# A nanobody interface with a VRR-NUC domain protein

The target is a VRR-NUC domain-containing protein from Bacillota.

Target sequence: MLEKELEGLLREETRRQGGRCFKWTSPGNTGVPDRIVILPKGKVGFVELKQAGKKPTRNQVLQLNRLLKLGCRVYLLDREVDIKEVLADIAKGGRPGARWKEQRL

Starting nanobody, numbered sequentially along the chain: QVQLQESGGGLVQAGGSLRLSCAASERIFSDYFIGWYRQAPGKEREFVATITASGYTYYADSVKGRFTISRDNAKNTVYLQMNSLKPEDTAVYYCAAFDYDGDKYTDYWGQGTQVTVSS

Backbone model:
Amino acid sequence: MLEKELEGLLREETRRQGGRCFKWTSPGNTGVPDRIVILPKGKVGFVELKQAGKKPTRNQVLQLNRLLKLGCRVYLLDREVDIKEVLADIAKGGRPGARWKEQRL
Amino acid sequence: QVQLQESGGGLVQAGGSLRLSCAASERIFSDYFIGWYRQAPGKEREFVATITASGYTYYADSVKGRFTISRDNAKNTVYLQMNSLKPEDTAVYYCAAFDYDGDKYTDYWGQGTQVTVSS
């Protein structure tokens, strides 16, 4: 699966759940996550998309860790079968579920 | 001009099969996700299946194992093979196309084709 296809599947599933999935950049801050997912009632998660077997770059790791330290929900997504689980975890709010609780970046 | 055109709907007995077709313009077929949604009377439109340009398929849980989405690149056509049909599959089925990348959310929808499954 191409990374852009995985990104599109995430975006469309987010939309079906009543949310928005925005591509974003932060000028001067390389490596921010590819997507911000916003679900109803203000449930927000940051999602980094990867092709299977690829790892985040050094700058991506730094930015993801900064978001984690601030208490944000952060996810690495490399399989389409995980999309619904990631979105369900974002929708819960509060602390991430066990699988997503401590992403080692 | 029409961007997506569905065909193949009809009346079928429970347990039967139908194949829906969605003919797309060349641009839509090459650059968009193409998939199927359905809407039963009094209900919201729900996702059924989608296929990517590279041929990856994704299904709603309610149809997984019974429905198969496919594409024919030579004919710019997407198919939905529906097997083991149940009365709860009765709906208007819509072909839809969605942009891969866009925050634009430029969607294309067909006019719909009726599928009726009798018990």

Every structure and outcome described here is a computed prediction, and none rests on a measurement.

## The CDR loops along the target's N-terminal helix

The starting nanobody is the first reference, the running best against which a new design is judged. The first edit, p.Tyr105Leu, replaces a CDR3 tyrosine that lies against target Arg11, Arg15 and Arg20. Predicted binding is essentially unchanged, and the reference stays. Leu105 makes no lasting contact, binder Gly102 loses its backbone hydrogen bond to target Arg11, and binder Asp103 loses its salt bridge to target Arg35. A new salt bridge from binder Asp99 to target Arg11 may compensate.

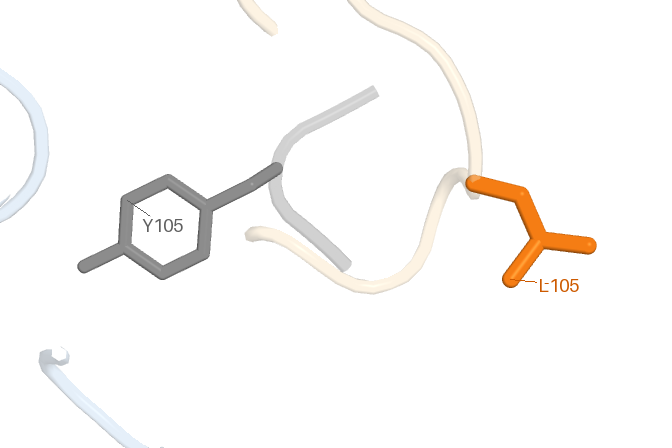
The p.Tyr105Leu site, with the old binder overlaid on the new pose, shows the old side chain in gray and the new in orange; target residues, blue in other close-ups, are too distant to appear. Each close-up shows one of several predicted models, with close polar atoms joined by dashes; only those that persist from model to model count as bonds in the text.

In CDR2, p.Tyr56Arg exchanges a ring resting on target Met1 for a flexible, charged side chain. The design ranks worse, and no reliable binding pose emerges. Arginine is probably a poorer partner than an aromatic face for the nonpolar methionine.

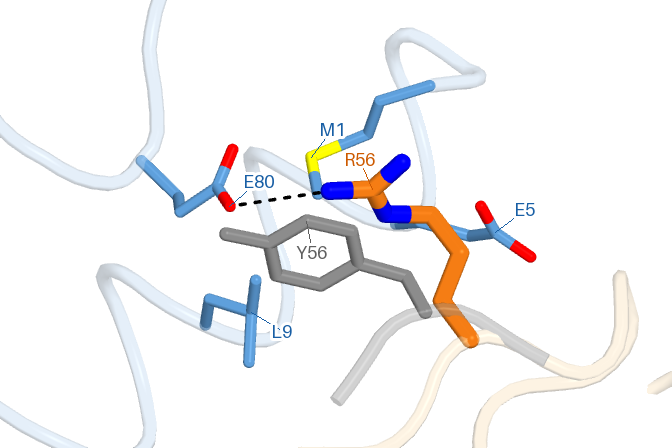
The edit p.Tyr56Arg is shown with target Met1, Glu5, Leu9 and Glu80.

The CDR1 edit p.Phe33Ser removes a ring that covers Glu5, Gly8, Leu9 and Glu12 of the target helix. This design comes out behind in the prediction, with its placement uncertain. Glycine leaves a shallow hollow on a helix, and with the surrounding loops as they stand, serine may be too small to fill it.

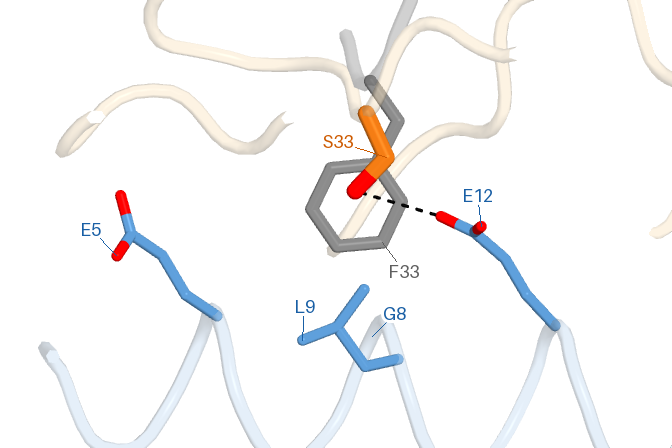
Target Glu5, Gly8, Leu9 and Glu12 surround the site of p.Phe33Ser.

The pair p.Ser54Tyr/p.Tyr105Glu alters a serine that hydrogen-bonds to target Glu5 through both backbone and side chain, and the tyrosine beside target Arg11, Arg15 and Arg20. Predicted binding is reduced, and the complex has no dependable geometry. A bulky ring may not fit where serine meets the glutamate, but the two edits cannot be judged separately.

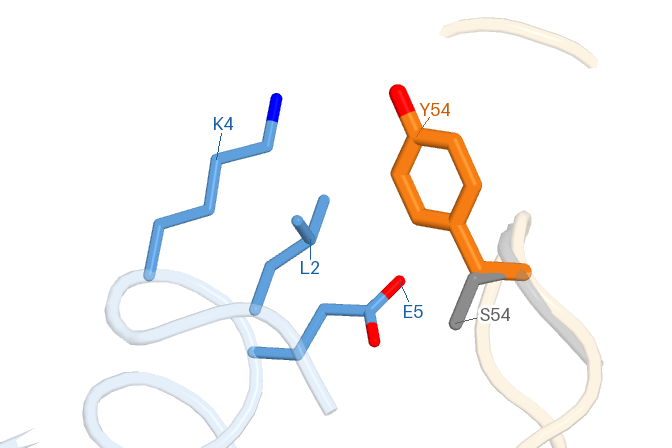
The edit p.Ser54Tyr, overlaid on the reference pose, appears with target Leu2, Lys4 and Glu5.

## CDR2 around target Glu5 and Leu9

With p.Thr52Val/p.Ala53Pro, the binder gives up a threonine that touches and hydrogen-bonds to target Glu5 and an alanine that only grazes it. The design outperforms the reference in silico and takes its place. Val52 lies against target Glu5 and Leu9, Pro53 settles on Glu5, and binder Gly102 gains a backbone hydrogen bond to target Arg35. Added nonpolar contact and a stiffer loop plausibly outweigh the lost hydroxyl, though the credit belongs to the pair.

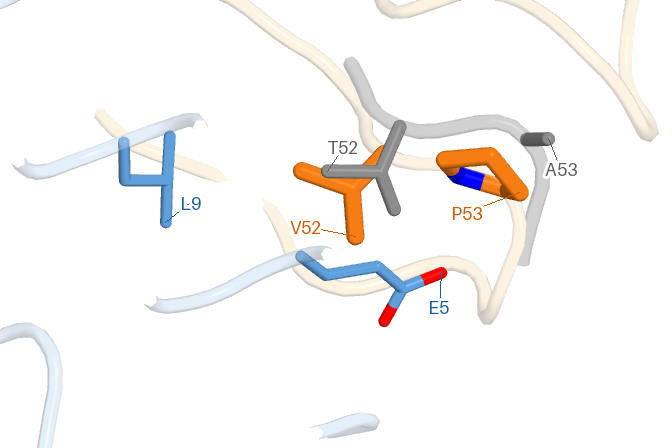
The edits p.Thr52Val/p.Ala53Pro are drawn beside target Glu5 and Leu9.

Next comes p.Val52Ile/p.Ser54Lys/p.Tyr59Asn. In the reference, Val52 contacts target Glu5 and Leu9, Ser54 hydrogen-bonds to Glu5, and Tyr59 brushes target Lys84. The design ranks far worse and cannot be placed with confidence. Although lysine complements glutamate in charge, it may be unable to reproduce serine's short-range bond, and either of the other edits could contribute.

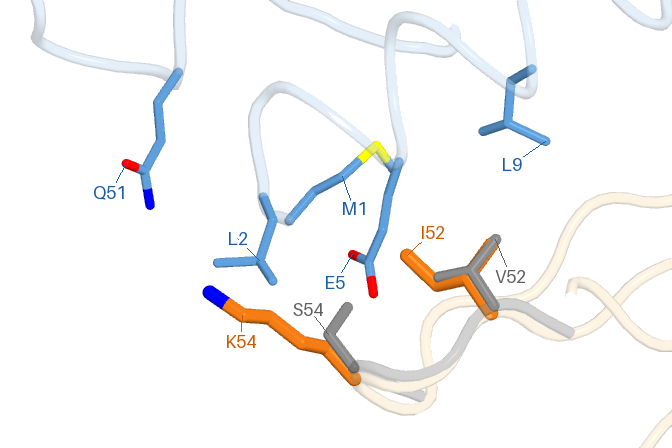
On the reference pose, p.Val52Ile/p.Ser54Lys appear with target Met1, Leu2, Glu5, Leu9 and Gln51.

The design p.Val52Thr/p.Asp99Glu reverts the valine touching target Glu5 and Leu9 and lengthens an aspartate whose backbone bonds to target Arg11. It ranks about level with the reference and is not kept. Thr52 regains the hydrogen bond to Glu5 but loses Leu9, while Glu99 keeps the backbone bond, which needs no particular side chain. Next to Pro53, polar and nonpolar contact at position 52 may be of similar value.

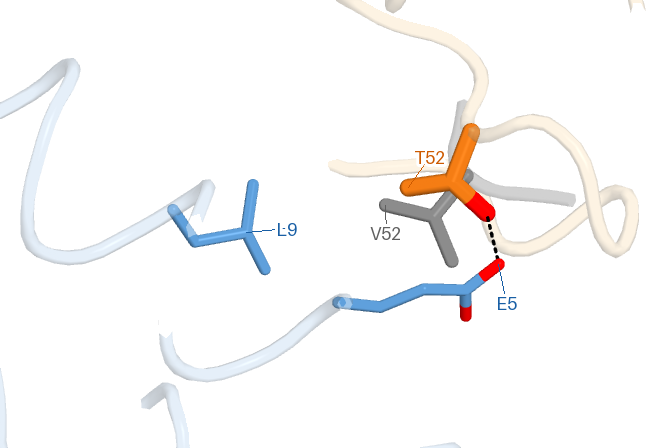
The reversion p.Val52Thr is shown against target Glu5 and Leu9.

## The helix face from target Leu9 to Arg15

At the end of CDR3, p.Asp107Tyr replaces an aspartate that forms a salt bridge with target Arg15. The design is predicted to bind more tightly and becomes the reference. Tyr107 hydrogen-bonds to target Glu12, as binder framework residue Tyr37 now does. The backbones of binder Tyr100 and Asp103 gain bonds to target Arg11, while that of Asp99 lets go. The edit seems to reseat CDR3, trading a salt bridge for a broader hydrogen-bond network.

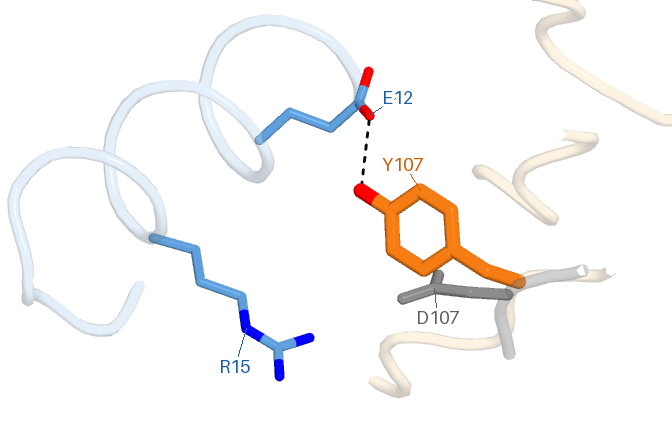
The edit p.Asp107Tyr appears with target Glu12 and Arg15.

The pair p.Tyr58Met/p.Asp103Ser changes a tyrosine lying on target Leu9 and an aspartate that ion-pairs with target Arg35, touches target Lys23 and bonds to its backbone. The aspartate's own backbone bonds to target Arg11. Predicted binding is greatly reduced, and no well-defined complex results. Loss of the ring, the charge or both could be responsible.

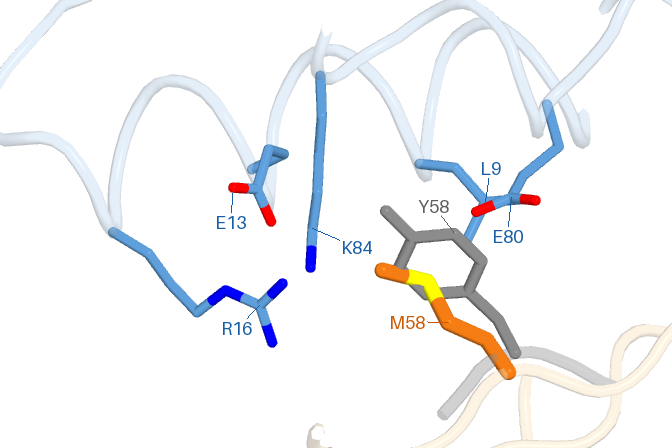
Target Leu9, Glu13, Arg16, Glu80 and Lys84 are drawn around p.Tyr58Met.

Three aromatic residues change in p.Phe33Ser/p.Phe98Val/p.Tyr105Leu. Phe33 covers target Glu5, Gly8 and Leu9, Phe98 touches target Glu12, and Tyr105 lies along target Arg11 and Arg15, bonding to the Arg11 backbone. The design comes out ahead in the prediction, and all three edits pass into the reference.

Ser33 has no persistent contact and Val98 scarcely reaches Glu12, but Leu105 fits against Arg11 and Glu12. Binder Tyr58 now touches and hydrogen-bonds to target Glu13, binder Tyr56 leaves target Glu80 for the backbone of Met1, and binder Tyr100 loses contact with target Lys4. In the starting nanobody, p.Phe33Ser alone is unfavorable and p.Tyr105Leu is neutral, so context evidently matters. Trimming the rings together, after the earlier edits, may let the loops settle differently on the helix.

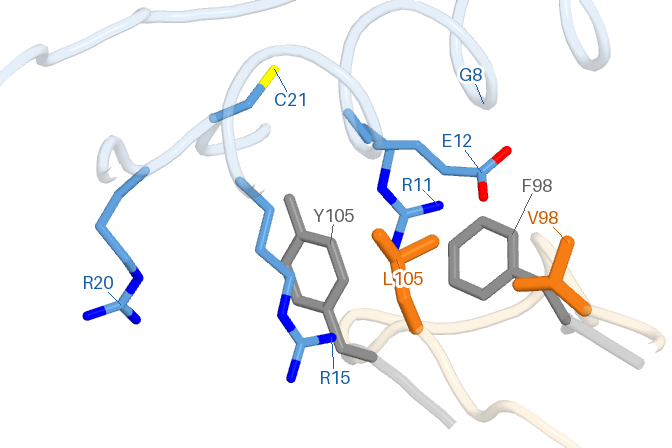
The edits p.Phe98Val/p.Tyr105Leu are shown with target Gly8, Arg11, Glu12, Arg15, Arg20 and Cys21.

## The tyrosines facing target Met1, Gly8 and Leu9

The edit p.Tyr100Lys replaces a ring that spans target Glu5, Gly8 and Glu12, in a residue that hydrogen-bonds to Glu12 and, through its backbone, to target Arg11. The design underperforms by a wide margin in silico and has no trustworthy pose. Neighboring glutamates might seem to invite lysine, but a flexible chain probably cannot cover the glycine as a flat ring does.

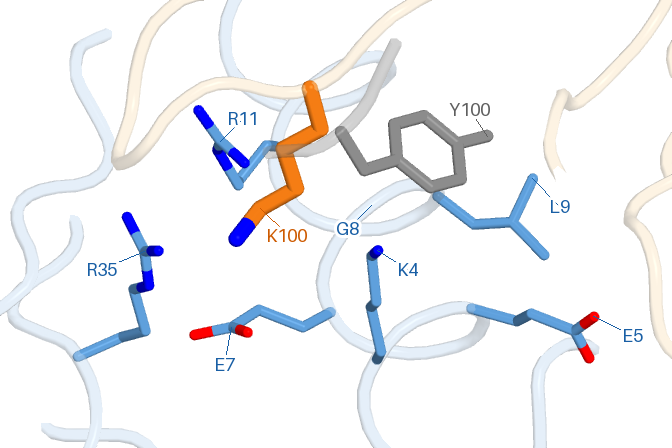
Overlaid on the reference pose, p.Tyr100Lys appears among target Lys4, Glu5, Glu7, Gly8, Leu9, Arg11 and Arg35.

The design p.Tyr56Val/p.Tyr58Lys/p.Tyr100Glu changes the same tyrosine and two in CDR2. Tyr56 rests on target Met1 and bonds to its backbone, while Tyr58 contacts target Leu9, Glu13, Ile83 and Lys84. It is predicted to bind far more weakly, and its position on the target is unresolved. Removing so much aromatic surface is a likely cause, although each edit's share is unknown.

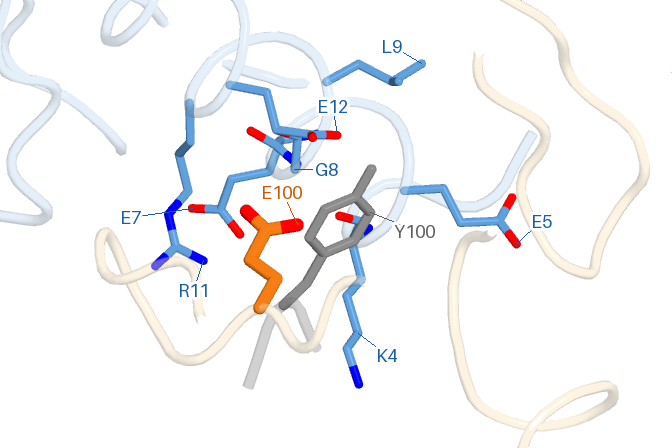
The p.Tyr100Glu edit of this design is laid on the reference pose near target Lys4, Glu5, Glu7, Gly8, Leu9, Arg11 and Glu12.

On its own, p.Tyr100Glu removes the ring over target Glu5, Gly8 and Glu12 while leaving CDR2 intact. This design ranks far worse, again without a reliable pose. Repulsion from the target glutamates may contribute, but since both charges fare badly here, loss of the tyrosine is the simpler explanation.

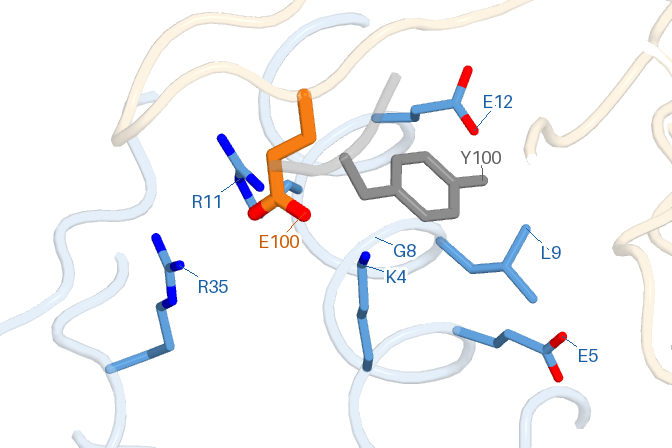
The single edit p.Tyr100Glu is laid on the reference pose with target Lys4, Glu5, Gly8, Leu9, Arg11, Glu12 and Arg35.

## CDR1 and the flanks of CDR3

In CDR1, p.Asp31Arg reverses the charge of a residue with no sustained target contact. Predicted binding is about the same, and the reference is retained. Arg31 also stays clear of the target, which probably explains why its charge matters little.

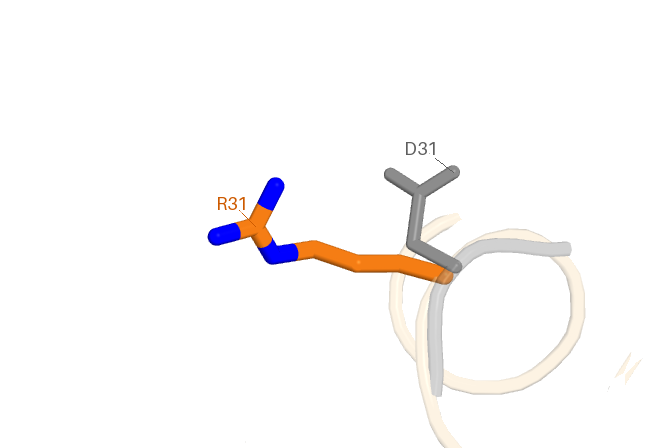
The site of p.Asp31Arg has no target residue near enough to be drawn.

The combination p.Val52Ile/p.Leu105Glu/p.Tyr107Glu enlarges the valine on target Glu5 and Leu9. It also replaces the leucine on target Arg11 and Glu12 and the tyrosine that touches and bonds to Glu12. The design falls far behind in the prediction, with no settled arrangement of the two chains. New carboxylates may be repelled by Glu12, and crowding by isoleucine cannot be excluded.

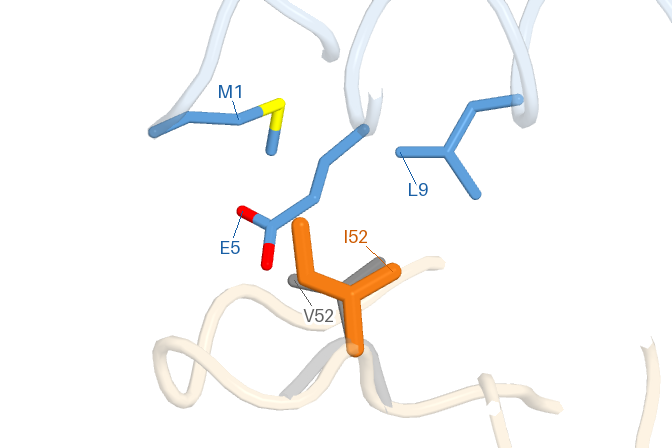
The edit p.Val52Ile is superposed on the reference pose beside target Met1, Glu5 and Leu9.

In p.Asp101Ser/p.Leu105Tyr/p.Tyr107Glu, the same two neighbors of target Glu12 change along with an aspartate that forms a salt bridge to target Lys4. Predicted binding is sharply reduced, and the pose is uncertain. Earlier references accommodate Tyr105, so suspicion falls more on the lost bridge and on Glu107, which ordinarily cannot donate a hydrogen bond to a glutamate. Neither is tested alone.

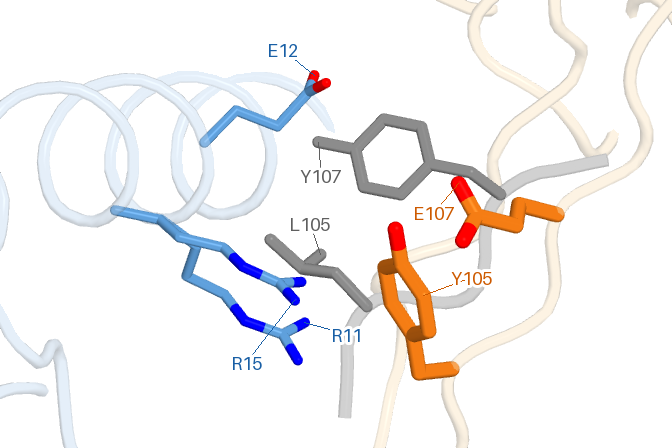
The edits p.Leu105Tyr/p.Tyr107Glu are superposed on the reference pose with target Arg11, Glu12 and Arg15.

## CDR2 between target Met1 and Lys84

The design p.Tyr56Met/p.Tyr58Val/p.Asp103Gln replaces the ring on target Met1, the ring reaching from target Leu9 and Glu13 to Ile83 and Lys84, and a residue whose backbone bonds to target Arg11. It underperforms heavily in silico. The binder adopts a different pose, with Met56 on target Ala88 and Ala91, Val58 on Lys84, and Gln103 touching target Lys101 and bonding to the backbone of target Glu102. The shift suggests that the CDR2 rings help locate the binder, though the third edit may share the responsibility.

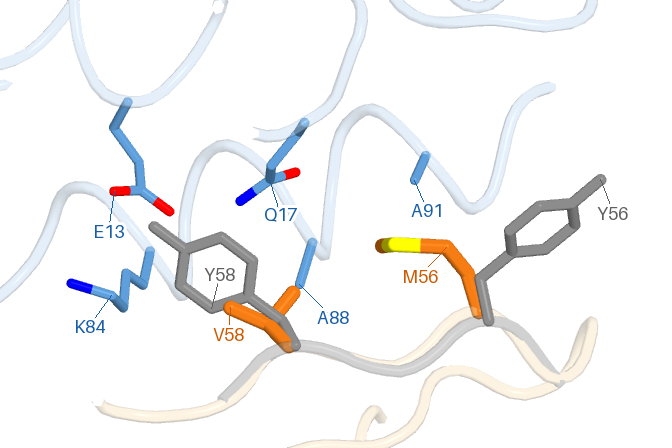
With the old binder overlaid on the new pose, p.Tyr56Met/p.Tyr58Val appear near target Glu13, Gln17, Lys84, Ala88 and Ala91.

The pair p.Pro53Asn/p.Tyr56Phe changes the proline against target Glu5 and removes the hydroxyl that bonds to the backbone of target Met1. The design comes out roughly even and is not carried forward. Asn53 makes a backbone hydrogen bond to Glu5, and Phe56 still rests on Met1. The ring at position 56 thus appears to matter more than its hydroxyl, unless the new bond masks a loss.

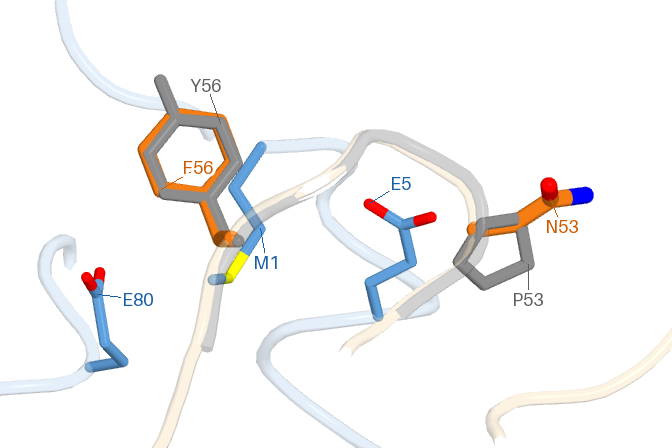
The edits p.Pro53Asn/p.Tyr56Phe are drawn with target Met1, Glu5 and Glu80.

With p.Val52Leu/p.Tyr58Leu, leucines replace the valine on target Glu5 and Leu9 and the tyrosine that bonds to target Glu13 amid Leu9, Ile83 and Lys84. The design ranks worse. Leu52 adds target Met1 to the valine's contacts, while Leu58 meets target Met1, Leu9 and Glu80 and abandons the tyrosine's other partners. Binder Ser54 and Tyr107 gain contact with target Leu2 and Arg15, respectively. However, binder Tyr37 and Tyr56 lose their bonds to target Glu12 and Met1, and binder Phe47 leaves target Arg16. The new packing apparently does not repay these losses.

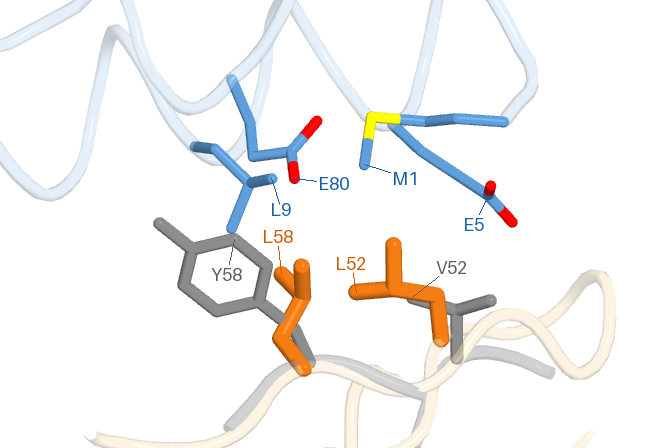
With the old binder overlaid on the new pose, p.Val52Leu/p.Tyr58Leu appear beside target Met1, Glu5, Leu9 and Glu80.

## The interface as a whole

The best design overall carries p.Phe33Ser/p.Thr52Val/p.Ala53Pro/p.Phe98Val/p.Tyr105Leu/p.Asp107Tyr. It ranks far better than the starting nanobody, and its interface is predicted with confidence.

Final sequence: QVQLQESGGGLVQAGGSLRLSCAASERIFSDYSIGWYRQAPGKEREFVATIVPSGYTYYADSVKGRFTISRDNAKNTVYLQMNSLKPEDTAVYYCAAVDYDGDKLTYYWGQGTQVTVSS

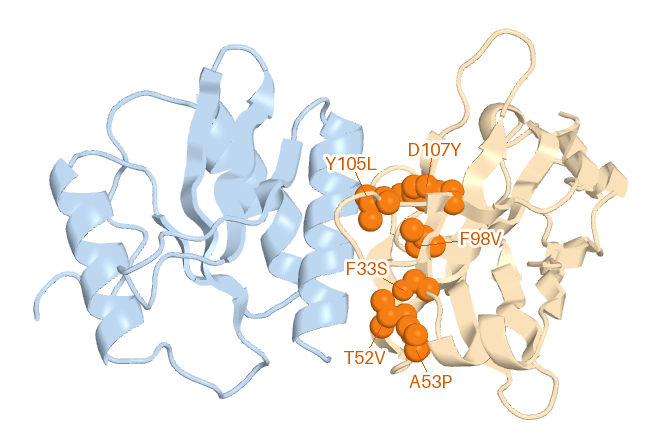
The final complex shows the target in pale blue and the binder in pale orange, with side chains that differ from the start as orange spheres.

The predictions favor a binder that meets this charged helix with aromatic faces and neutral hydrogen-bond donors. In CDR3, that means Tyr100 over target Gly8, Tyr107 bonding to target Glu12, and backbone groups at positions 100, 102 and 103 holding target Arg11. Smaller residues at binder positions 33, 98 and 105 are favored as a set in this context.

In CDR2, the preferred pattern is valine or threonine at 52 beside Pro53, Ser54 bonding to target Glu5, an aromatic ring at 56 on target Met1, and Tyr58 reaching from target Leu9 and Glu13 to Ile83 and Lys84. Binder Tyr37 and Phe47 support the interface from the framework, and binder Asp61 and Asp101 form salt bridges with target Lys84 and Lys4, although no design isolates their contributions.

The predictions disfavor either charge at binder position 100 and arginine at 56. On the weaker evidence of combined edits, they also disfavor larger side chains at 52 and 54, loss of the ring at 58, and glutamate at 105 or 107. On this surface, a complementary charge appears to be a poor substitute for a well-seated ring.